User: The target is a methyltransferase domain-containing protein from Streptomyces.

Target sequence: MAEVVVPEPQDPVAPGPPVTPGQVPGGRPPGRLERLRHLAAARAVLAVAPEPESWLDVGCGRGYFCAAARRYFPYTAFDGLDATPLVEAAREVGRIEEAHRGLPEDPVTSLRLTGRYDVISLLGVRPRPGRLRAIRPILRDGGHLLVDARPDSPAALSALTAAGYRPVPPPRRRLPWQPLLARPVRVRAGR

Starting minibinder sequence: MTKEEAKEKREEAKEKIKELFEEYEKKIKGDLSKEEKEKLFDEYEDKIVDEAEKALPSFKFATYEERDDFLDTAMMYLWKLLEVFNQ

Predicted complex (target, then binder):
């Protein structure tokens, strides 16, 4: 008899990966739970890096995470990168400053964004090693990567390690939800 | 601002956040329509975040543990707000 997995509470999203702009992750306004998750993600960065100059949200959709995070980072420049036209909508309404249509794996996109960001967020999507590796050159030295995963997720930690990151240890306080924060592993000099 | 003044500002903000949650708890028990309850939640969510924002300048005088403690308190009251809203 197959074991039934109890689903986690989540913000409503469209079933399955949508192929239309109106159905992609980040296209719908966040519900109350998702707004609190956005604030929790932003506070994780605020604890370790309170004054980043620049932030890229990968998979930003209509920019709702950026709008929430700006409450804690009023002077940070938020840019968005998204493969859908939602990124242009996010810029139009002022939730992000620069809209970049594409994927971090795209060489033209990567070259344009190389070394520009103190913080990069990858929320609402599974952190795969290829994506994480593609993001690495976009981070500024000393930058932080924020992923939507539990800090103790073996899959997320394995993907980060494979892509050349190390996790920032989570605080000892217990919260109902904590995102995973990481930094690139430094390359040894003379190699 | 001194380190002592910054700490006092964070403690004052934590106390105000607690008071805002208690005000919300009292008001949500009233005879409110669904639309009124939704507006009340949005109002108090915003008020709590506003109080947290006011304490952010004090963070340049704070250790990691002090920043994390403050942010955890604010986040826990936002979580409690949602819990009460869903009752």
């Amino acid at each position: 008899m197959a074991e039934v997995v109890v689903p986690e509470p989540q913000d409503p999203v469209a079933p399955g990966p949508p192929v239309t702009p109106g159905q992609v992750p980040g296209g719908r306004p966040p519900g109350r739970l998702e707004r609190l998750r956005h604030l929790a993600a932003a506070r994780a960065v605020l604890a370790v890096a309170p004054e980043p100059e620049s932030w890229l949200d990968v998979g930003c959709g209509r920019g709702y995470f950026c709008a929430a995070a700006r409450r804690y980072f009023p002077y940070t420049a938020f840019d968005g990168l998204d493969a859908t036209p939602l990124v242009e909508a996010a810029r139009e309404v002022g939730r992000i400053e620069e809209a970049h249509r594409g994927l971090p794996e795209d060489p033209v996109t990567s070259l344009r964004l190389t070394g520009r960001y103190d913080v990069i967020s990858l929320l609402g999507v599974r952190p795969r090693p290829g994506r994480l590796r593609a993001i690495r050159p976009i981070l500024r030295d000393g930058g932080h990567l924020l992923v939507d995963a539990r800090p103790d997720s073996p899959a997320a930690l394995s993907a980060l390690t494979a892509a050349g990151y190390r996790p920032v240890p989570p605080p000892r306080r217990r919260l109902p939800w904590q995102p995973l924060l990481a930094r690139p592993v430094r390359v040894r000099a003379g190699r | 601002m001194t380190k002592e003044e910054a700490k006092e500002k964070r403690e004052e903000a934590k106390e105000k956040i607690k008071e805002l949650f208690e005000e919300y708890e009292k008001k949500i028990k009233g005879d409110l329509s669904k639309e009124e309850k939704e507006k009340l939640f949005d109002e108090y969510e915003d008020k709590i975040v506003d109080e947290a924002e006011k304490a952010l300048p004090s963070f340049k005088f704070a250790t990691y543990e002090e920043r994390d403690d403050f942010l955890d308190t604010a986040m826990m009251y936002l979580w409690k707000l949602l819990e009460v809203f869903n009752q």

The structures and changes in binding discussed here are all predictions, not measurements.

The first round makes M76I in the binder's helix 3, where Met76 only grazes the target's Leu175. How should this variant rank against the starting design?

Reply: Above it in predicted binding, so it becomes the parent, the design on which further substitutions are made. Ile76 has no lasting target contact. The binder's Met75 trades the target's Leu36 for Arg43, and binder Asp69 loses its salt bridge to target Arg173. These shifts do not clearly explain the gain.

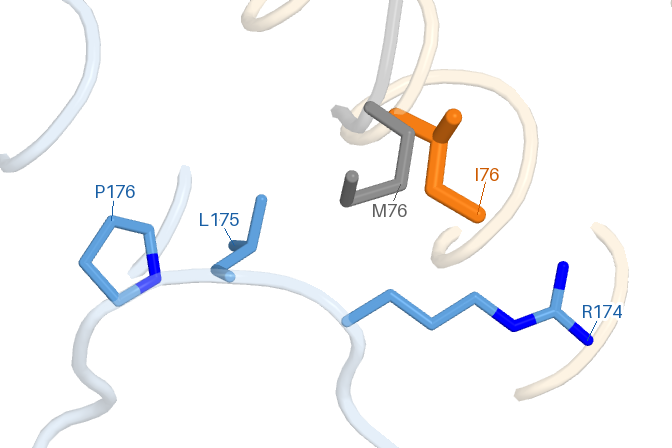
M76I near the target's Arg174, Leu175 and Pro176, with the old side chain gray, the new one orange and target residues blue. Each close-up shows one of several predicted models, with close polar atoms joined by dashes; some don't hold up in repeat predictions, and the text doesn't count them.

User: Next come E53V in helix 2 and W79F in helix 3. Glu53 forms a salt bridge with the target's Arg71, and Trp79 rests against its Leu33 and Pro176. How does the pair change affinity?

Reply: It is predicted to raise it, and both substitutions carry forward. Val53 meets the target's Tyr72, while Phe79 touches its Leu36 and Pro176. Binder Glu45 also reaches Leu36. A better hydrophobic fit is plausible, though neither substitution can be credited alone.

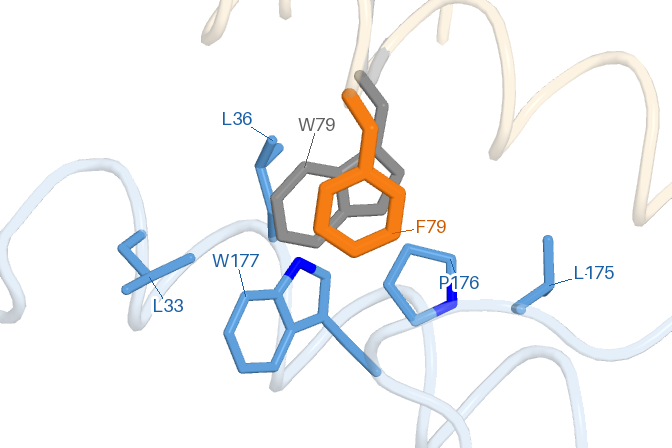
W79F among the target's Leu33, Leu36, Pro176 and Trp177.

User: I76M restores methionine where Ile76 now leans on the target's Arg173. How does it fare against the parent?

Reply: About equally in the predictions, so Ile76 stays. Met76 makes no persistent target contact. Since the reversal has no clear cost, isoleucine's earlier advantage may depend on the surrounding sequence.

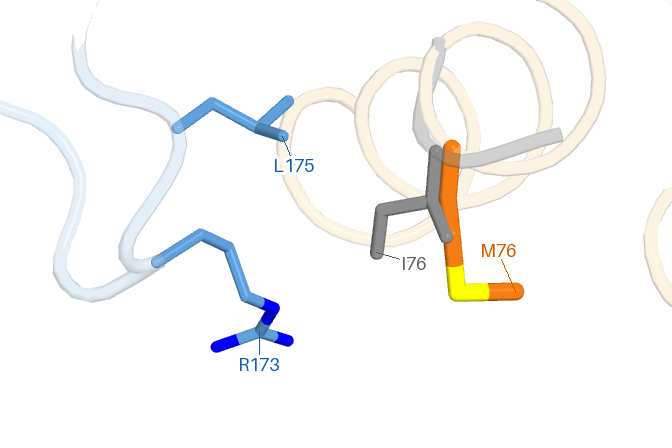
I76M beside the target's Arg173 and Leu175.

User: E38W in helix 2 comes with M75V in helix 3. Glu38 touches the target's Arg32, and Met75 lies against its Leu39, Ala40, Arg43 and Leu175. Does this variant bind better?

Reply: No, it is predicted to bind far worse, and the parent stands. Trp38 still meets Arg32, but Val75 keeps only Arg43 and Leu175. The binder's Leu78 and Phe85 also lose the target's Leu36 and Arg32, respectively. Valine may be too short to reach across the target helix, although the bulky tryptophan could share the blame.

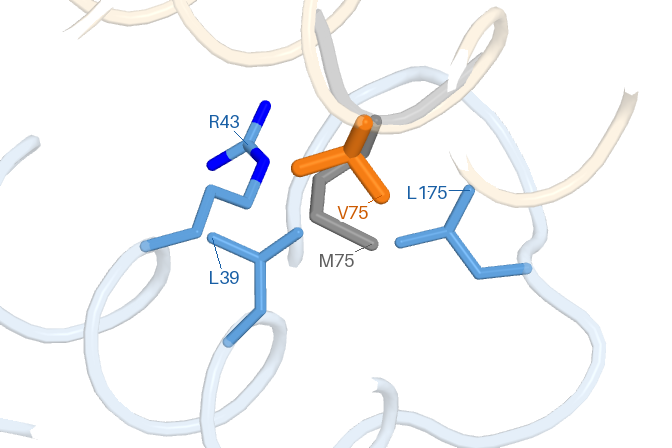
M75V near the target's Leu39, Arg43 and Leu175, with the old binder overlaid on the new pose.

User: In helix 3, Asp68 forms a salt bridge with the target's Arg43 and touches its Pro171. Is binding preserved, improved or reduced following D68S?

Reply: Improved, according to the prediction, and this is the new parent. Ser68 keeps Pro171 but gives up the salt bridge. Binder Tyr64 gains a hydrogen bond to the backbone of target Pro169 and a contact with Pro170, while some contacts elsewhere lapse, including binder Phe79 with target Pro176. The smaller side chain may let this proline-rich loop settle against the helix.

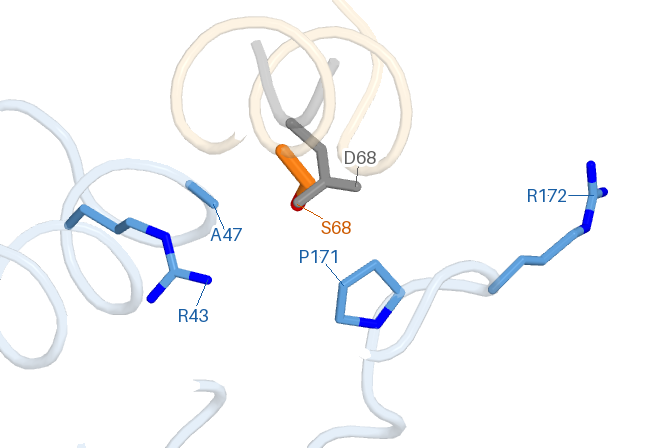
D68S with the target's Arg43, Ala47, Pro171 and Arg172.

User: Y64K and R67Y both fall in helix 3. Tyr64 touches the target's Ala47, Val48 and Pro169 through Pro171, and Arg67 hydrogen-bonds to the backbone of Ala47. What is the net effect on binding?

Reply: A predicted net loss, so neither is kept. Lys64 finds no stable partner, while Tyr67 touches the target's Leu46 and Ala47 and hydrogen-bonds to the Leu46 backbone. Binder Glu65 also lets go of target Pro171 and Arg172. A looser hold on the loop is a likely cause, but the two substitutions are not tested separately.

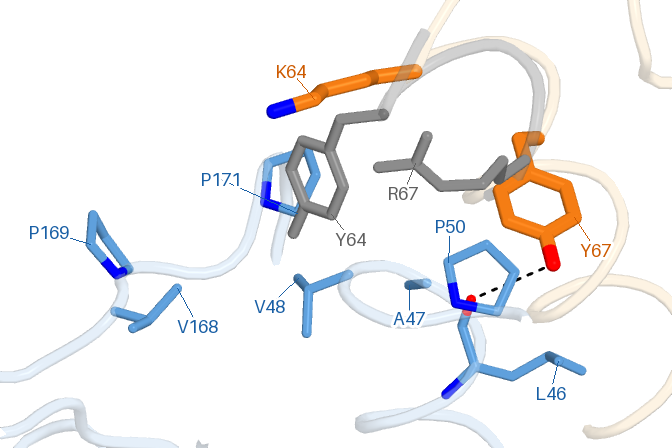
Y64K and R67Y near the target's Leu46, Ala47, Val48, Pro169 and Pro171.

User: Phe79 in helix 3 now sits against the target's Leu36 and Trp177. Where should F79K rank relative to the parent?

Reply: Below it in predicted binding, so Phe79 remains. Lys79 keeps Trp177 but loses Leu36. A flexible, charged chain probably fills the space between these hydrophobic residues less well than an aromatic ring.

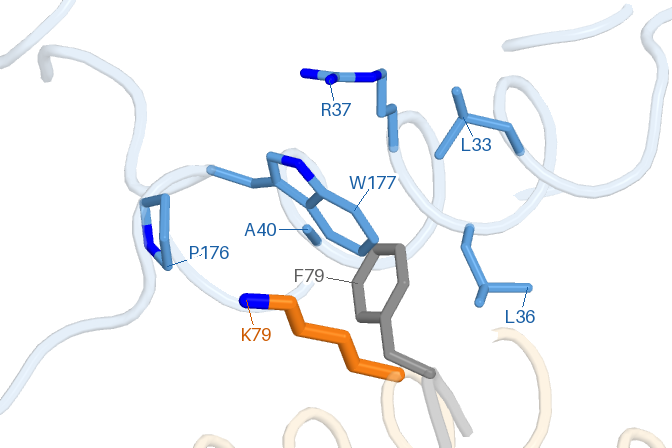
F79K among the target's Leu33, Leu36, Arg37 and Trp177.

User: Ile76 in helix 3 now contacts the target's Leu175 and Trp177. What does I76W do to affinity?

Reply: It is expected to leave it about unchanged, and the parent stays. Trp76 only brushes the target's Val6, Pro7 and Leu175. As with methionine in the reversal, the result suggests that this position tolerates different hydrophobic shapes.

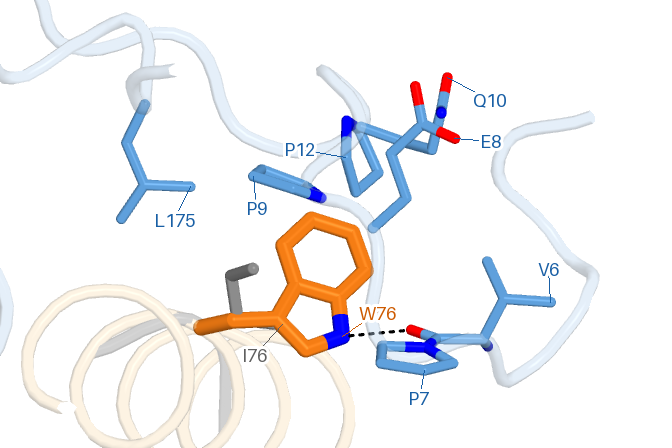
I76W near the target's Val6, Pro7 and Leu175, with the old binder superimposed on the new pose.

User: E38Q in helix 2 and F85D in helix 3 replace residues that both touch the target's Arg32. How does this variant compare with the parent?

Reply: It is predicted to fare about equally and is not carried forward. Gln38 keeps the contact, Asp85 forms a salt bridge with Arg32, and binder Leu82 now touches it too. Arginine offers both a charge and a surface to lie against, so one kind of contact may substitute for the other.

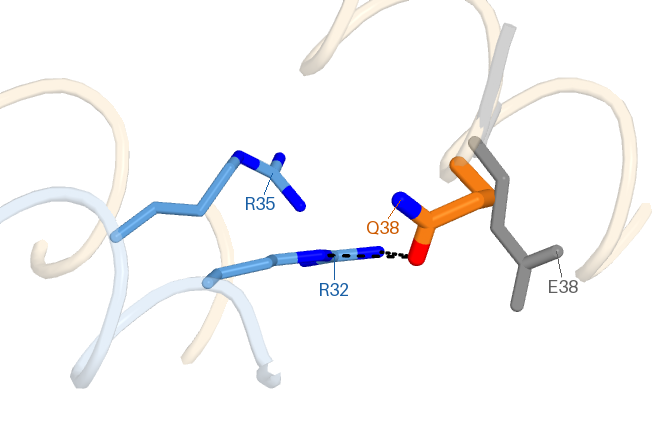
E38Q beside the target's Arg32 and Arg35.

User: Leu82 in helix 3 nestles against the target's Leu33 and Leu36. Is binding better with L82R?

Reply: No, predicted binding is far worse, and Leu82 is retained. Arg82 still touches both leucines, but it probably pays heavily for bringing a charge onto a hydrophobic patch flanked by arginines. The binder's Glu45, Tyr64 and Glu65 also lose the target's Leu36, Pro170 and Pro171, respectively.

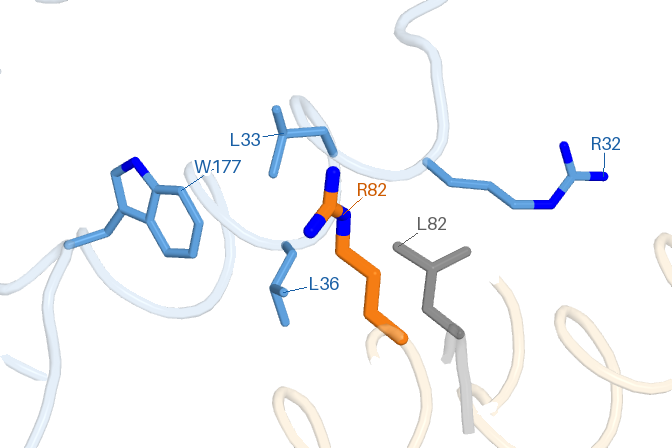
L82R with the target's Arg32, Leu33, Leu36 and Trp177.

User: Asp72 in helix 3 makes a salt bridge to the target's Arg43 and touches its Leu175. Does D72G preserve, improve or reduce binding?

Reply: Computed binding is preserved, and the parent is unchanged. Gly72 loses the salt bridge and hardly reaches Leu175. The binder's Asp69 and Thr73 gain hydrogen bonds with target Arg173, which may compensate.

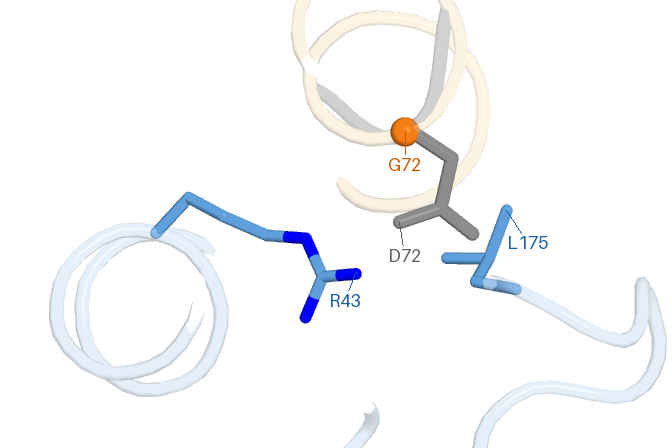
D72G near the target's Arg43 and Leu175, with the old binder overlaid on the new pose.

User: Y64M and D69Y come together in helix 3. Tyr64 spans the target's Ala47, Val48 and proline-rich loop, and Asp69 forms a salt bridge with its Arg173. What is their overall effect?

Reply: No net effect is predicted, so the parent stands. Met64 touches only Val48, and Tyr69 has no consistent partner. New contacts from the binder's Leu56, Phe59 and Arg67 to the target's Tyr72, Leu46 and Pro50, respectively, may offset the losses.

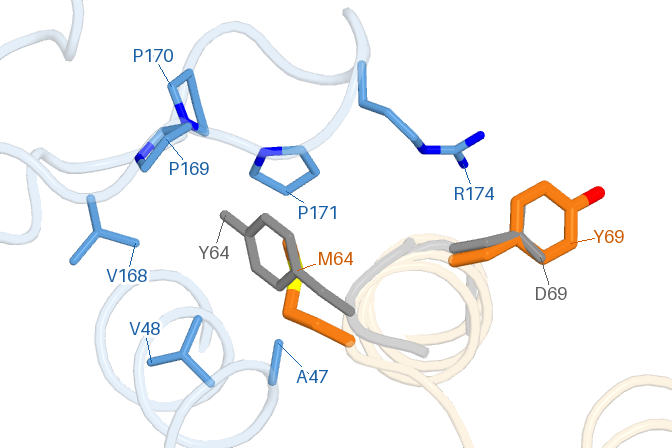
Y64M and D69Y near the target's Val48, Pro169, Pro171 and Arg174.

User: Y64V with D69Y alters the same residues, starting from the same contacts. How should it rank against the parent?

Reply: Level with it in the predictions, and neither substitution is adopted. Val64 touches the target's Val48, and Tyr69 lies against its Arg173. Both rounds suggest that tyrosine's loop contacts and the Asp69 salt bridge are dispensable, at least while a hydrophobic residue at binder position 64 reaches Val48.

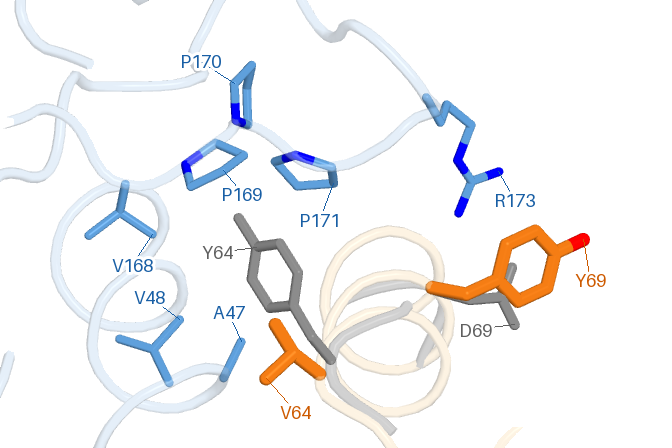
Y64V and D69Y near the target's Val48, Pro169, Pro171 and Arg173.

User: Asp42 in helix 2 has a salt bridge to the target's Arg35. How does D42E change affinity?

Reply: Modelled affinity stays about the same, so Asp42 remains. The longer Glu42 only skims Arg35. Losing that bridge may matter little because binder Glu45 also pairs with this arginine.

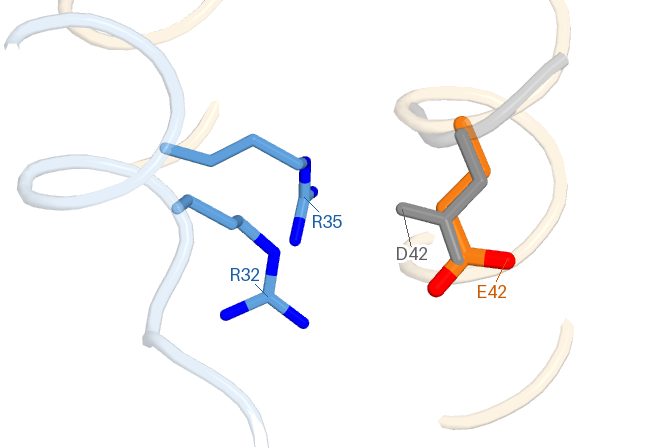
D42E beside the target's Arg32 and Arg35.

User: Glu45 in helix 2 touches the target's Leu36 as well as pairing with its Arg35. How does E45D fare?

Reply: About as well as the parent in predicted binding, so Glu45 stays. Asp45 keeps the salt bridge but loses Leu36, and binder Asp42 loses its own bridge to Arg35. One acidic partner may be enough for that arginine.

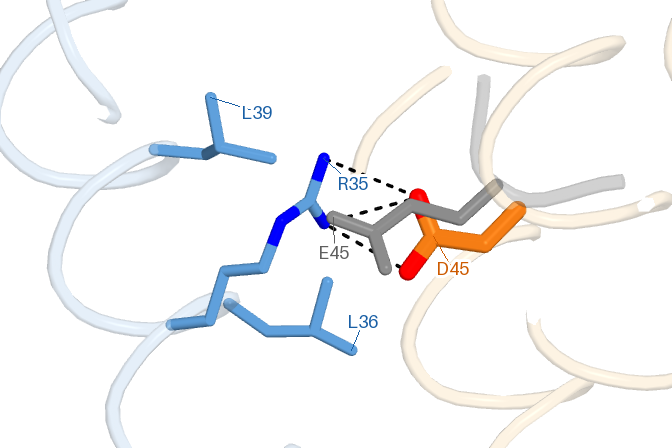
E45D with the target's Arg35, Leu36 and Leu39.

User: Which design is best overall?

Reply: The one carrying E53V, D68S, M76I and W79F. It is predicted to bind far better than the start, and its interface is modelled with confidence.

Final sequence: MTKEEAKEKREEAKEKIKELFEEYEKKIKGDLSKEEKEKLFDEYEDKIVDEAVKALPSFKFATYEERSDFLDTAMIYLFKLLEVFNQ

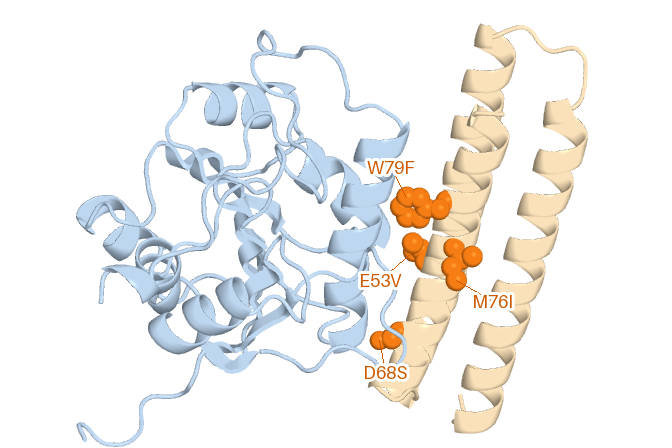
The whole final complex, with the target pale blue, the binder pale orange and side chains that differ from the start as orange spheres.

User: What does this target want from a binder?

Reply: The predictions favor a hydrophobic face on helix 3. The clearest cases are binder Leu82 against the target's Leu33 and Leu36, and Phe79 against its Leu36 and Trp177. They also favor keeping the long Met75 across the target's Leu39, Ala40 and Arg43, a hydrophobic or aromatic residue at position 64 against its Val48, and Val53 against its Tyr72, though that evidence comes from paired substitutions. At binder position 68, small, neutral serine is preferred to aspartate.

Around this face, the binder's Asp42, Glu45, Asp46, Asp50, Asp69 and Asp72 pair with the target's Arg35, Arg71, Arg173 and Arg43. The substitutions tried at binder positions 42, 45, 69 and 72 leave predicted binding about level, and position 76 accepts several hydrophobic side chains.

The predictions argue against positive charge at binder position 79 and especially 82. Less certainly, they also argue against lysine at 64 and a short, branched side chain at 75.